# Editing an antibody Fv against a DUF3253 protein

The target was a bacterial DUF3253 domain-containing protein. Its binding site spanned helices and neighbouring loops with many charged side chains.

Target sequence: MTDPHAISATIDALLAERASGKTICPSEVARKLGGEAWRDLMQPVRDVAAERSDAGELEVTHRGEKVDPRNPGGPIRLGRPGGV

Starting Fv: VH: EVQLVQSGAEVKKPGASVKVSCKASGYTFTNYRYHWVRQAPGQGLEWIGYISPYLGTITYARKFQGRVTMTADTSTSTVYMELSSLRSEDTAVYYCARTLSRRPQALPYWGQGTLVTVSS VL: DVQVTQSPSSLSASVGDRVTITCRSSQSLLFSGGENRLSWYLHKPGKAPQLLIYEASNRASGVPDRFSGSGSGTDFTLTISSLQPEDFATYYCQQSYSAEGTFGQGTKVEIK

Modelled complex:
Amino acid sequence: MTDPHAISATIDALLAERASGKTICPSEVARKLGGEAWRDLMQPVRDVAAERSDAGELEVTHRGEKVDPRNPGGPIRLGRPGGV
Amino acid sequence: EVQLVQSGAEVKKPGASVKVSCKASGYTFTNYRYHWVRQAPGQGLEWIGYISPYLGTITYARKFQGRVTMTADTSTSTVYMELSSLRSEDTAVYYCARTLSRRPQALPYWGQGTLVTVSS
Amino acid sequence: DVQVTQSPSSLSASVGDRVTITCRSSQSLLFSGGENRLSWYLHKPGKAPQLLIYEASNRASGVPDRFSGSGSGTDFTLTISSLQPEDFATYYCQQSYSAEGTFGQGTKVEIK
């Protein structure tokens, strides 16, 4: 059982490595935390991203537009609120 | 059956704090999000904030930032809202509400409301 | 800072009337997947609010089909096709596009 707080911290660490306005994809988070089993973490990562997006702590986008993280219509990117 | 049962009415003096509880019934407490909404006499509904027990994520309305604290106790399936530095304009009925799903929108389930009266 | 404003602030109507209430947002509430983050509630004194419509157009469970929601983006409408005695109440829209779940100021529907 993967700890959602560990996923959340991994998102922060990856974004901190990026320049202002840059984004990451969920698979980067899953691979950093889960190694060879990363595919099993894809849904948990999306769940954590959705929670943080709901709270305004994270932006979830598809092709640069804000989307519902639970029904995005395609691949998503995770970013800092306001693109910073 | 989904139920949200709130603590009883409170009478407070200006400058005090009040802590309102909201006990959820059900085995899936952490699968939902909990909002607090108030209505002052003669006024409309005013959103105060929400808490998700899943990650402990919280958002407060800007108006209440610095005066409100929300917590959740998963062992008792209870969410709390504490409002400090009370003023007479904080007199209101305070409601807790639970979301339809894991999404933060749509509030089909509401507590019975807690009257908080702030008077000198 | 997403704000929603309702119109009218109040109205008088008779049983059987068609009632229309509008909600306008300061910015679009539409996510690119087609979902509008707008809900409608009914509120009577002494009772908790009741969810009527979510995602602009979906009726909540147990809500009569005389209630319908429409609109997208910045402009939304709640329609009551044939007003019933139990429908005299105050109605609120709520946006949930932003992290803050802002309510409109309310529309009071009174008996004529």
């Amino acid at each position: 059982m993967t700890d959602p707080h560990a996923i959340s911290a991994t998102i922060d660490a990856l974004l901190a490595e990026r320049a202002s306005g840059k984004t990451i994809c969920p698979s980067e988070v899953a691979r950093k935390l889960g190694g060879e089993a990363w595919r099993d973490l894809m849904q948990p990562v999306r769940d954590v991203a959705a929670e943080r997006s709901d709270a305004g702590e994270l932006e979830v986008t598809h092709r640069g537009e804000k989307v519902d993280p639970r029904n995005p219509g395609g691949p998503i990117r995770l970013g800092r609120p306001g693109g910073v | 059956e989904v139920q949200l049962v709130q603590s009883g009415a409170e009478v407070k003096k200006p400058g005090a704090s009040v802590k309102v509880s909201c006990k959820a019934s059900g085995y899936t407490f952490t699968n939902y999000r909990y909002h607090w909404v108030r209505q002052a006499p003669g006024q409309g509904l005013e959103w105060i904030g929400y808490i998700s027990p899943y990650l402990g994520t919280i958002t407060y309305a800007r108006k209440f930032q610095g005066r409100v604290t929300m917590t959740a106790d998963t062992s008792t399936s209870t969410v709390y809202m504490e409002l400090s530095s009370l003023r007479s304009e904080d007199t209101a009925v305070y409601y807790c509400a639970r979301t339809l799903s894991r999404r933060p929108q749509a509030l089909p389930y509401w507590g019975q409301g807690t009257l908080v009266t702030v008077s000198s | 800072d997403v704000q929603v404003t309702q119109s009218p602030s109040s109205l008088s109507a008779s049983v059987g009337d068609r009632v229309t209430i509008t909600c306008r947002s300061s910015q679009s509430l539409l996510f690119s997947g087609g979902e509008n983050r707008l809900s409608w509630y009914l509120h009577k004194p002494g009772k908790a609010p009741q969810l009527l419509i979510y995602e602009a157009s979906n009726r909540a469970s147990g809500v009569p089909d005389r209630f319908s929601g429409s609109g997208s983006g910045t402009d939304f409408t709640l329609t009551i096709s044939s007003l019933q005695p139990e429908d005299f109440a105050t109605y609120y829209c709520q946006q949930s596009y932003s992290a803050e779940g802002t309510f409109g100021q309310g529309t009071k529907v009174e008996i004529k």

All structures and binding outcomes here were computed, and none was measured. Binder residues are marked HC (heavy chain) or LC (light chain); unmarked residues belong to the target. Numbering is sequential along each chain.

Initially, HC Arg33 formed a salt bridge with Glu51, CDR-H2 lay against Pro4 and the helix around Glu51, and CDR-L1 covered Lys66 to Asp68. Each step edited the reference, meaning the best design so far, and was compared with it.

## 1. LC Ser98Gly

LC Ser98Gly was likely a setback for predicted binding. This CDR-L3 serine had only grazed Lys66, yet the variant could not be placed reliably. Glycine may have loosened the loop. The starting design remained the reference.

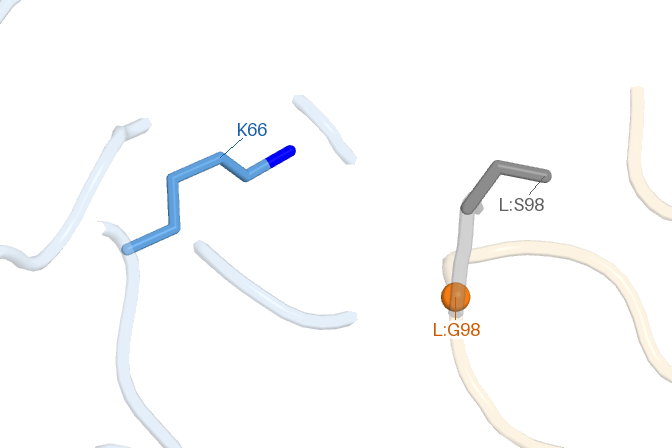
LC Ser98Gly near Lys66, with the old side chain gray, the new residue orange and target residues blue. Here and below, any dashes link polar atoms that lie close in one sampled model; only those that persist from model to model count as bonds in the text.

## 2. HC Arg103Ser and LC Ser32Asp

HC Arg103Ser in CDR-H3 with LC Ser32Asp in CDR-L1 was predicted to leave binding about as it was. HC residue 103 exchanged its Asp68 salt bridge for a hydrogen bond to the Asp54 backbone, while LC Asp32 paired with Lys66. The pose shifted, bringing HC Arg33 and HC Tyr50 onto Glu57. Gains and losses perhaps cancelled, and neither edit was kept.

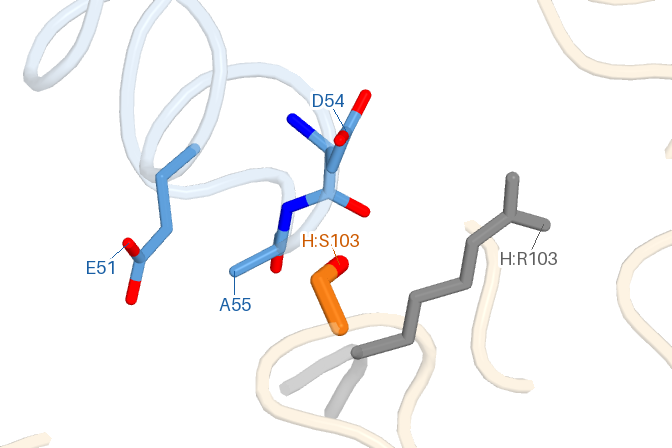
HC Arg103Ser with Glu51, Asp54 and Ala55, the old binder overlaid on the new pose.

## 3. HC Ser52Arg and LC Arg37Ala

For HC Ser52Arg with LC Arg37Ala, predicted affinity was flagged sharply down. The CDR-H2 serine had hydrogen-bonded to Glu51, and the CDR-L1 arginine had paired with Asp68. No dependable pose emerged, possibly through crowding near Glu51 or loss of the salt bridge. Both edits were dropped.

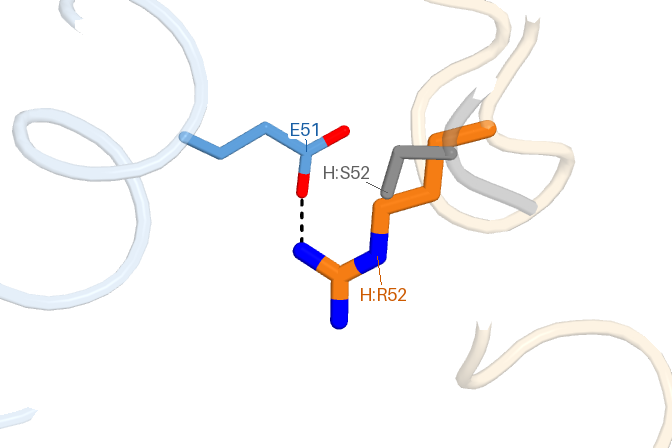
HC Ser52Arg beside Glu51.

## 4. LC Ser32Val and LC Gly33Ser

LC Ser32Val with LC Gly33Ser was likely a large improvement in modelled binding. LC Ser32 had touched Glu65 and shared a backbone hydrogen bond with Lys66; valine instead lay across Lys66, Val67 and Asp68. LC residue 33, previously without steady contact, now brushed Asp68.

The pose shifted: HC Arg33 left the like-charged Arg70 and, with HC Tyr50, engaged Glu57. Step 2 had made those same gains without benefit, suggesting that the CDR-L1 packing mattered. Both edits entered the reference.

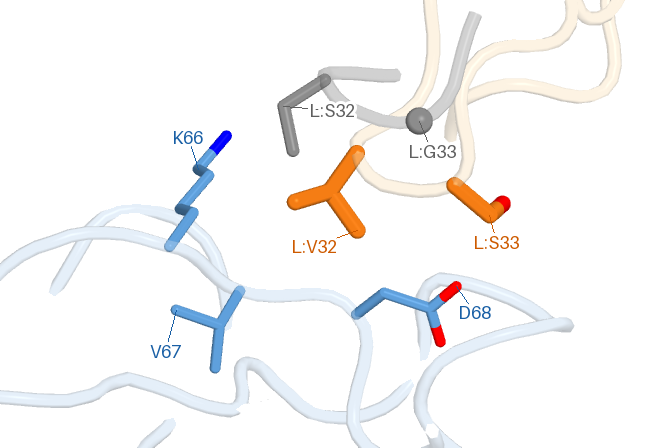
LC Ser32Val and LC Gly33Ser with Lys66, Val67 and Asp68, the old binder overlaid on the new pose.

## 5. LC Arg37Lys and LC Ser98Asp

LC Arg37Lys with LC Ser98Asp was predicted to weaken binding greatly. LC Arg37 had by now held Asp54 through both side chain and backbone, a double role suited to its guanidinium group; lysine paired with Asp68 instead. LC residue 98 moved from skimming Ala55 and Gly56 to skimming Lys66. The altered pose pulled HC Arg33 off Glu57 and back toward Arg70, plausibly adding repulsion. The reference stood.

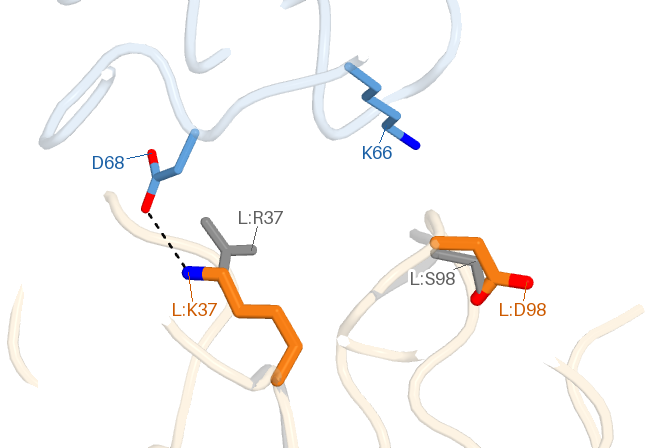
LC Arg37Lys and LC Ser98Asp with Lys66 and Asp68, the old binder overlaid on the new pose.

## 6. HC Arg33His and LC Arg37Glu

With HC Arg33His and LC Arg37Glu, computed affinity went steeply down. HC Arg33, in CDR-H1, had bridged Glu51 and Glu57, and LC Arg37 had held Asp54. The variant found no convincing pose. A mostly neutral histidine and a negative glutamate presumably suited these acids poorly. Neither was retained.

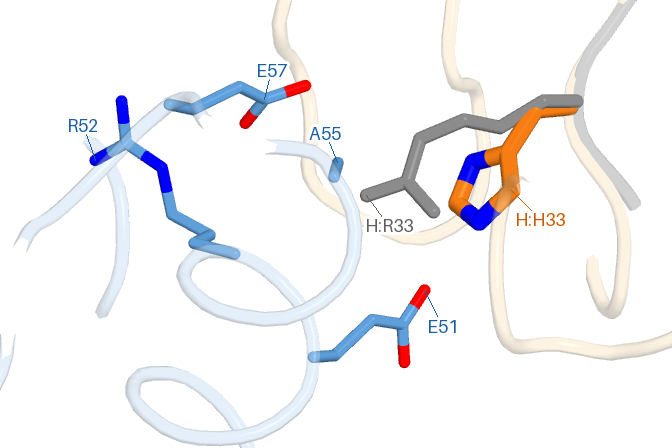
HC Arg33His with Glu51, Arg52, Ala55 and Glu57, the variant overlaid on the earlier pose.

## 7. HC Thr59Asn

HC Thr59Asn was likely a major setback for predicted binding. The CDR-H2 threonine had scarcely reached Glu57, whereas asparagine rested on Ala55 in a shifted pose. HC Arg33 gained Asp54 but approached Arg70, and both it and HC Tyr50 lost Glu57. This echo of step 5 suggested that the rearrangement was costly. The edit was discarded.

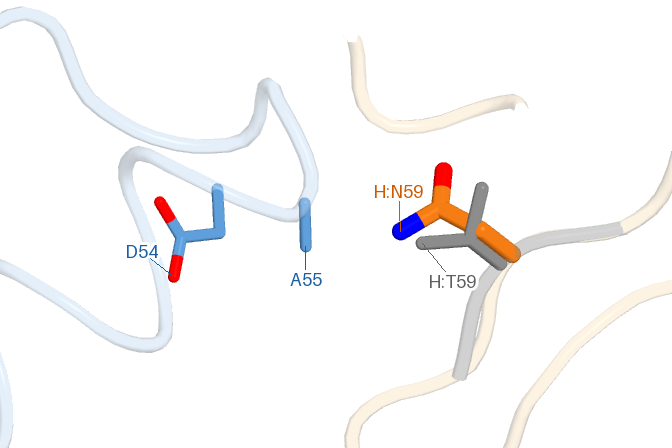
HC Thr59Asn with Asp54 and Ala55, the old binder overlaid on the new pose.

## 8. HC Gly56Asn and LC Tyr97Trp

HC Gly56Asn in CDR-H2 with LC Tyr97Trp in CDR-L3 was predicted to weaken binding. The glycine's backbone hydrogen bond to His5 gave way to simple packing. Tryptophan, lacking tyrosine's hydroxyl, lost the hydrogen bond to Lys66 and only grazed it and Gly56. Either loss could have contributed, and the reference was unchanged.

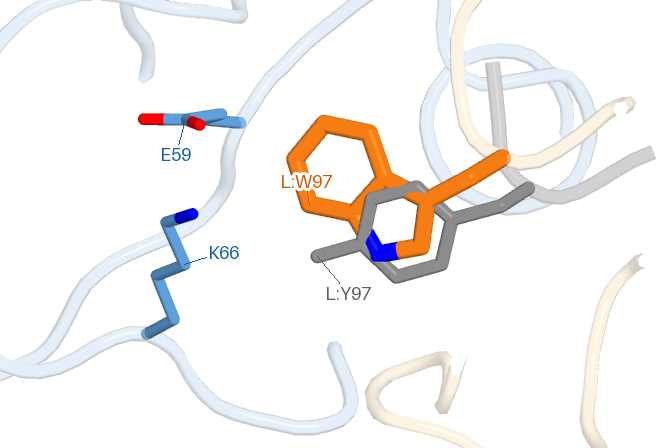
LC Tyr97Trp near Glu59 and Lys66.

## 9. HC Arg33Asp

For HC Arg33Asp, predicted affinity was flagged far down. Arginine had formed salt bridges with Glu51 and Glu57; aspartate yielded no trustworthy pose, probably because those glutamates repelled it. Arginine stayed.

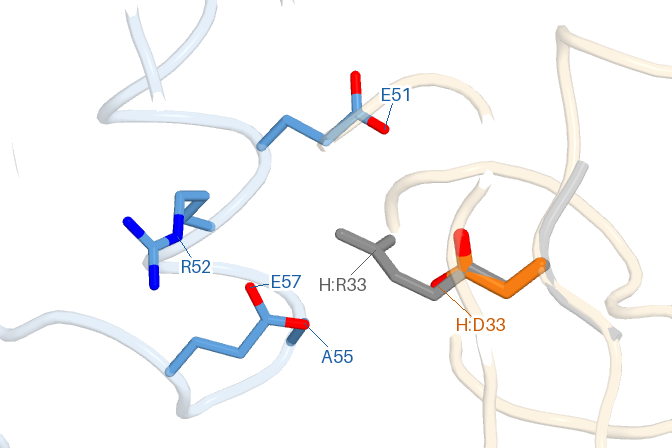
HC Arg33Asp with Glu51, Arg52, Ala55 and Glu57, the variant overlaid on the earlier pose.

## 10. HC Thr57Phe and LC Val32Phe

HC Thr57Phe with LC Val32Phe was likely a severe setback for modelled binding. The CDR-H2 threonine had leaned on Arg52 and hydrogen-bonded to Glu57, while the valine had covered Lys66 to Asp68. The variant's placement was uncertain. Lost hydrogen bonding or excess bulk may have been responsible, and both edits were rejected.

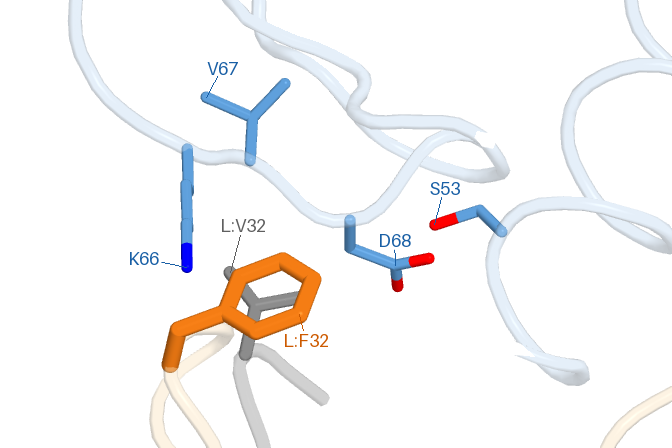
LC Val32Phe with Ser53, Lys66, Val67 and Asp68.

## 11. HC Tyr50Lys and HC Tyr54Arg

The CDR-H2 edits HC Tyr50Lys and HC Tyr54Arg were predicted to strengthen binding. Lysine replaced a hydrogen bond to Glu57 with a salt bridge and also bonded to the Ala55 backbone. Arginine kept the packing against Pro4 and Glu51, lost a backbone bond to His5, and took over the Glu51 salt bridge from HC Arg33 and HC Arg102. Added positive charge apparently suited this acidic patch. Both edits joined the reference.

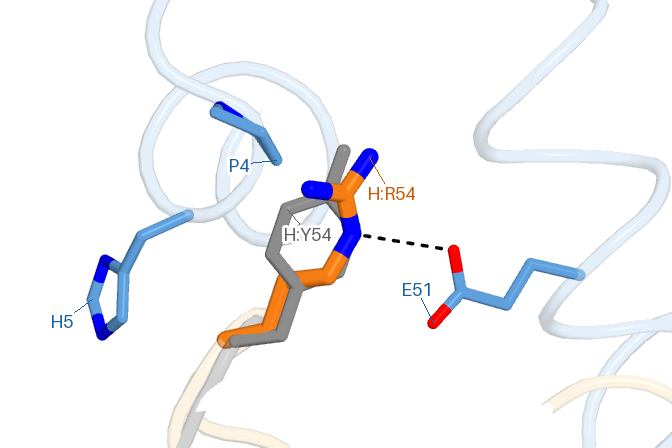
HC Tyr54Arg with Pro4, His5 and Glu51.

## 12. HC Pro104Ile

With HC Pro104Ile, computed affinity went up. Neither residue at this CDR-H3 position steadily touched the target, so direct contacts did not explain the gain. Neighbouring HC Arg103 no longer sat near Arg70, hinting that a reshaped loop eased repulsion. The edit was carried forward.

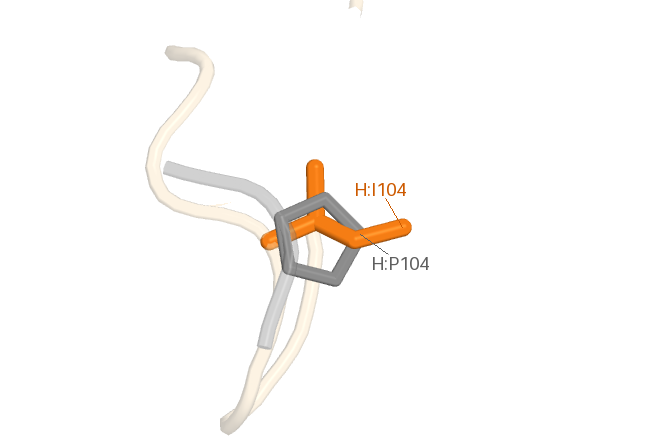
HC Pro104Ile, with no target residue close enough to draw.

## 13. HC Arg54Tyr and HC Thr57Phe

HC Arg54Tyr with HC Thr57Phe was likely a large setback for predicted binding. Tyrosine touched Glu51 but lost the salt bridge and the Pro4 contact. Phenylalanine spread over Ser8, Val48, Glu51 and Arg52 but gave up the Glu57 hydrogen bond. Broader packing seemingly could not replace the polar contacts. The reference held.

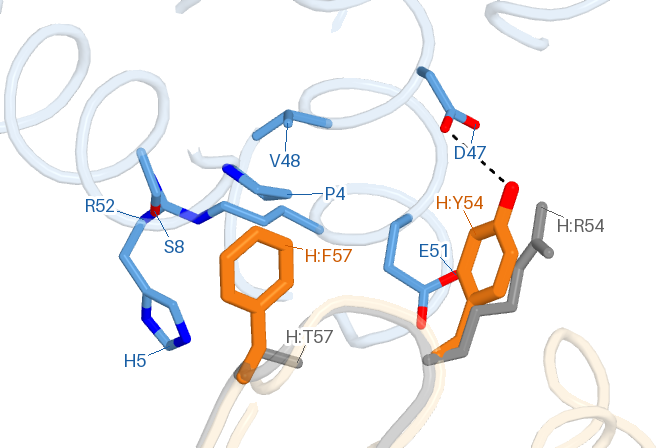
HC Arg54Tyr and HC Thr57Phe near Pro4, Ser8, Val48, Glu51 and Arg52, the old binder overlaid on the new pose.

## 14. HC Leu55Trp and LC Ser33Lys

HC Leu55Trp in CDR-H2 with LC Ser33Lys was predicted to weaken binding. Tryptophan kept leucine's contacts with Pro4, Val48 and Glu51 but lost Arg52. It also hydrogen-bonded to Glu51, perhaps displacing HC Arg54, whose salt bridge disappeared. Lysine, despite its complementary charge, lost serine's contact with Asp68. Neither edit was kept.

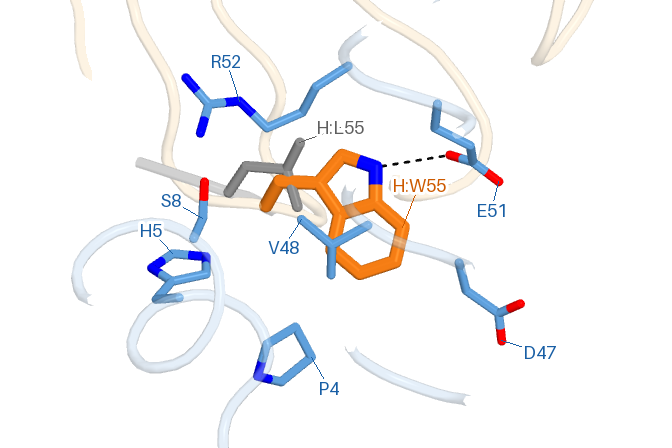
HC Leu55Trp near Pro4, Val48, Glu51 and Arg52.

## 15. HC Gln105Arg and LC Ser96Thr

For HC Gln105Arg with LC Ser96Thr, predicted affinity was flagged down. The CDR-H3 glutamine had rested on Asp54 and Ala55; arginine bonded to the Ala55 backbone but left Asp54. In CDR-L3, threonine lost serine's faint Asp54 contact. LC Arg37 regained its Asp54 salt bridge, but HC Arg103 again neared Arg70, a possible penalty. The pair was dropped.

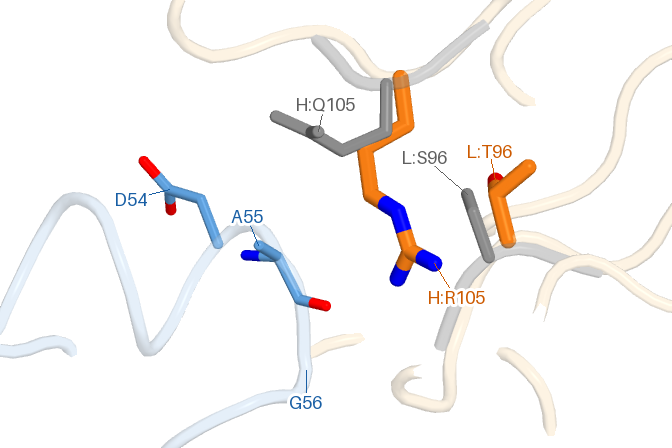
HC Gln105Arg and LC Ser96Thr with Asp54, Ala55 and Gly56.

## 16. HC Leu55Pro and LC Val32Ala

HC Leu55Pro with LC Val32Ala was likely a major setback for modelled binding. Proline traded Glu51 for Ser8, and the smaller alanine no longer reached Asp68. HC Arg33 and HC Lys50 both lost their Glu57 salt bridges, perhaps because proline distorted CDR-H2. Neither edit was adopted.

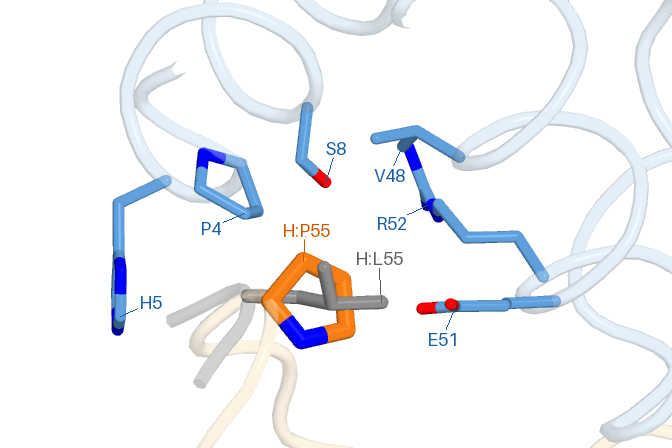
HC Leu55Pro near Pro4, Ser8, Val48, Glu51 and Arg52.

## The resulting design and the target's preferences

The best design came from step 12 and was predicted to bind far better than the start, with a confidently modelled interface. It carried HC Tyr50Lys, HC Tyr54Arg, HC Pro104Ile, LC Ser32Val and LC Gly33Ser.

Final Fv: VH: EVQLVQSGAEVKKPGASVKVSCKASGYTFTNYRYHWVRQAPGQGLEWIGKISPRLGTITYARKFQGRVTMTADTSTSTVYMELSSLRSEDTAVYYCARTLSRRIQALPYWGQGTLVTVSS VL: DVQVTQSPSSLSASVGDRVTITCRSSQSLLFVSGENRLSWYLHKPGKAPQLLIYEASNRASGVPDRFSGSGSGTDFTLTISSLQPEDFATYYCQQSYSAEGTFGQGTKVEIK

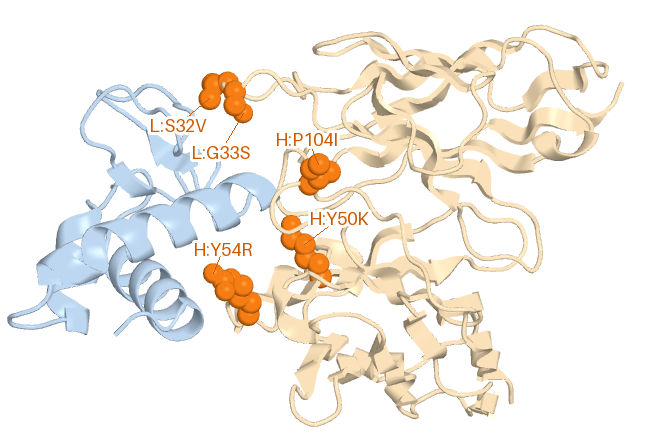
The final complex, with the target pale blue, the binder pale orange and side chains changed from the start as orange spheres.

The predictions favored positive side chains facing the target's acids: HC Arg33 and HC Lys50 at Glu57, HC Arg54 at Glu51, and LC Arg37 at Asp54. Around these, they favored medium-sized aliphatic packing, with HC Leu55 against Pro4 and Val48 and LC Val32 along Lys66 to Asp68, beside a small LC Ser33. Hydroxyl-bearing HC Thr57 and LC Tyr97 supplied hydrogen bonds to Glu57 and Lys66. Most of these preferences rested on paired edits; only HC Ile104 was isolated as a gain, apparently an indirect one.

The predictions disfavored acid at HC position 33, asparagine at HC position 59 and glycine at LC position 98. They also went against variants that put bulky rings in place of compact contact residues, broke the bonds to Glu57, or brought binder arginines near Arg70.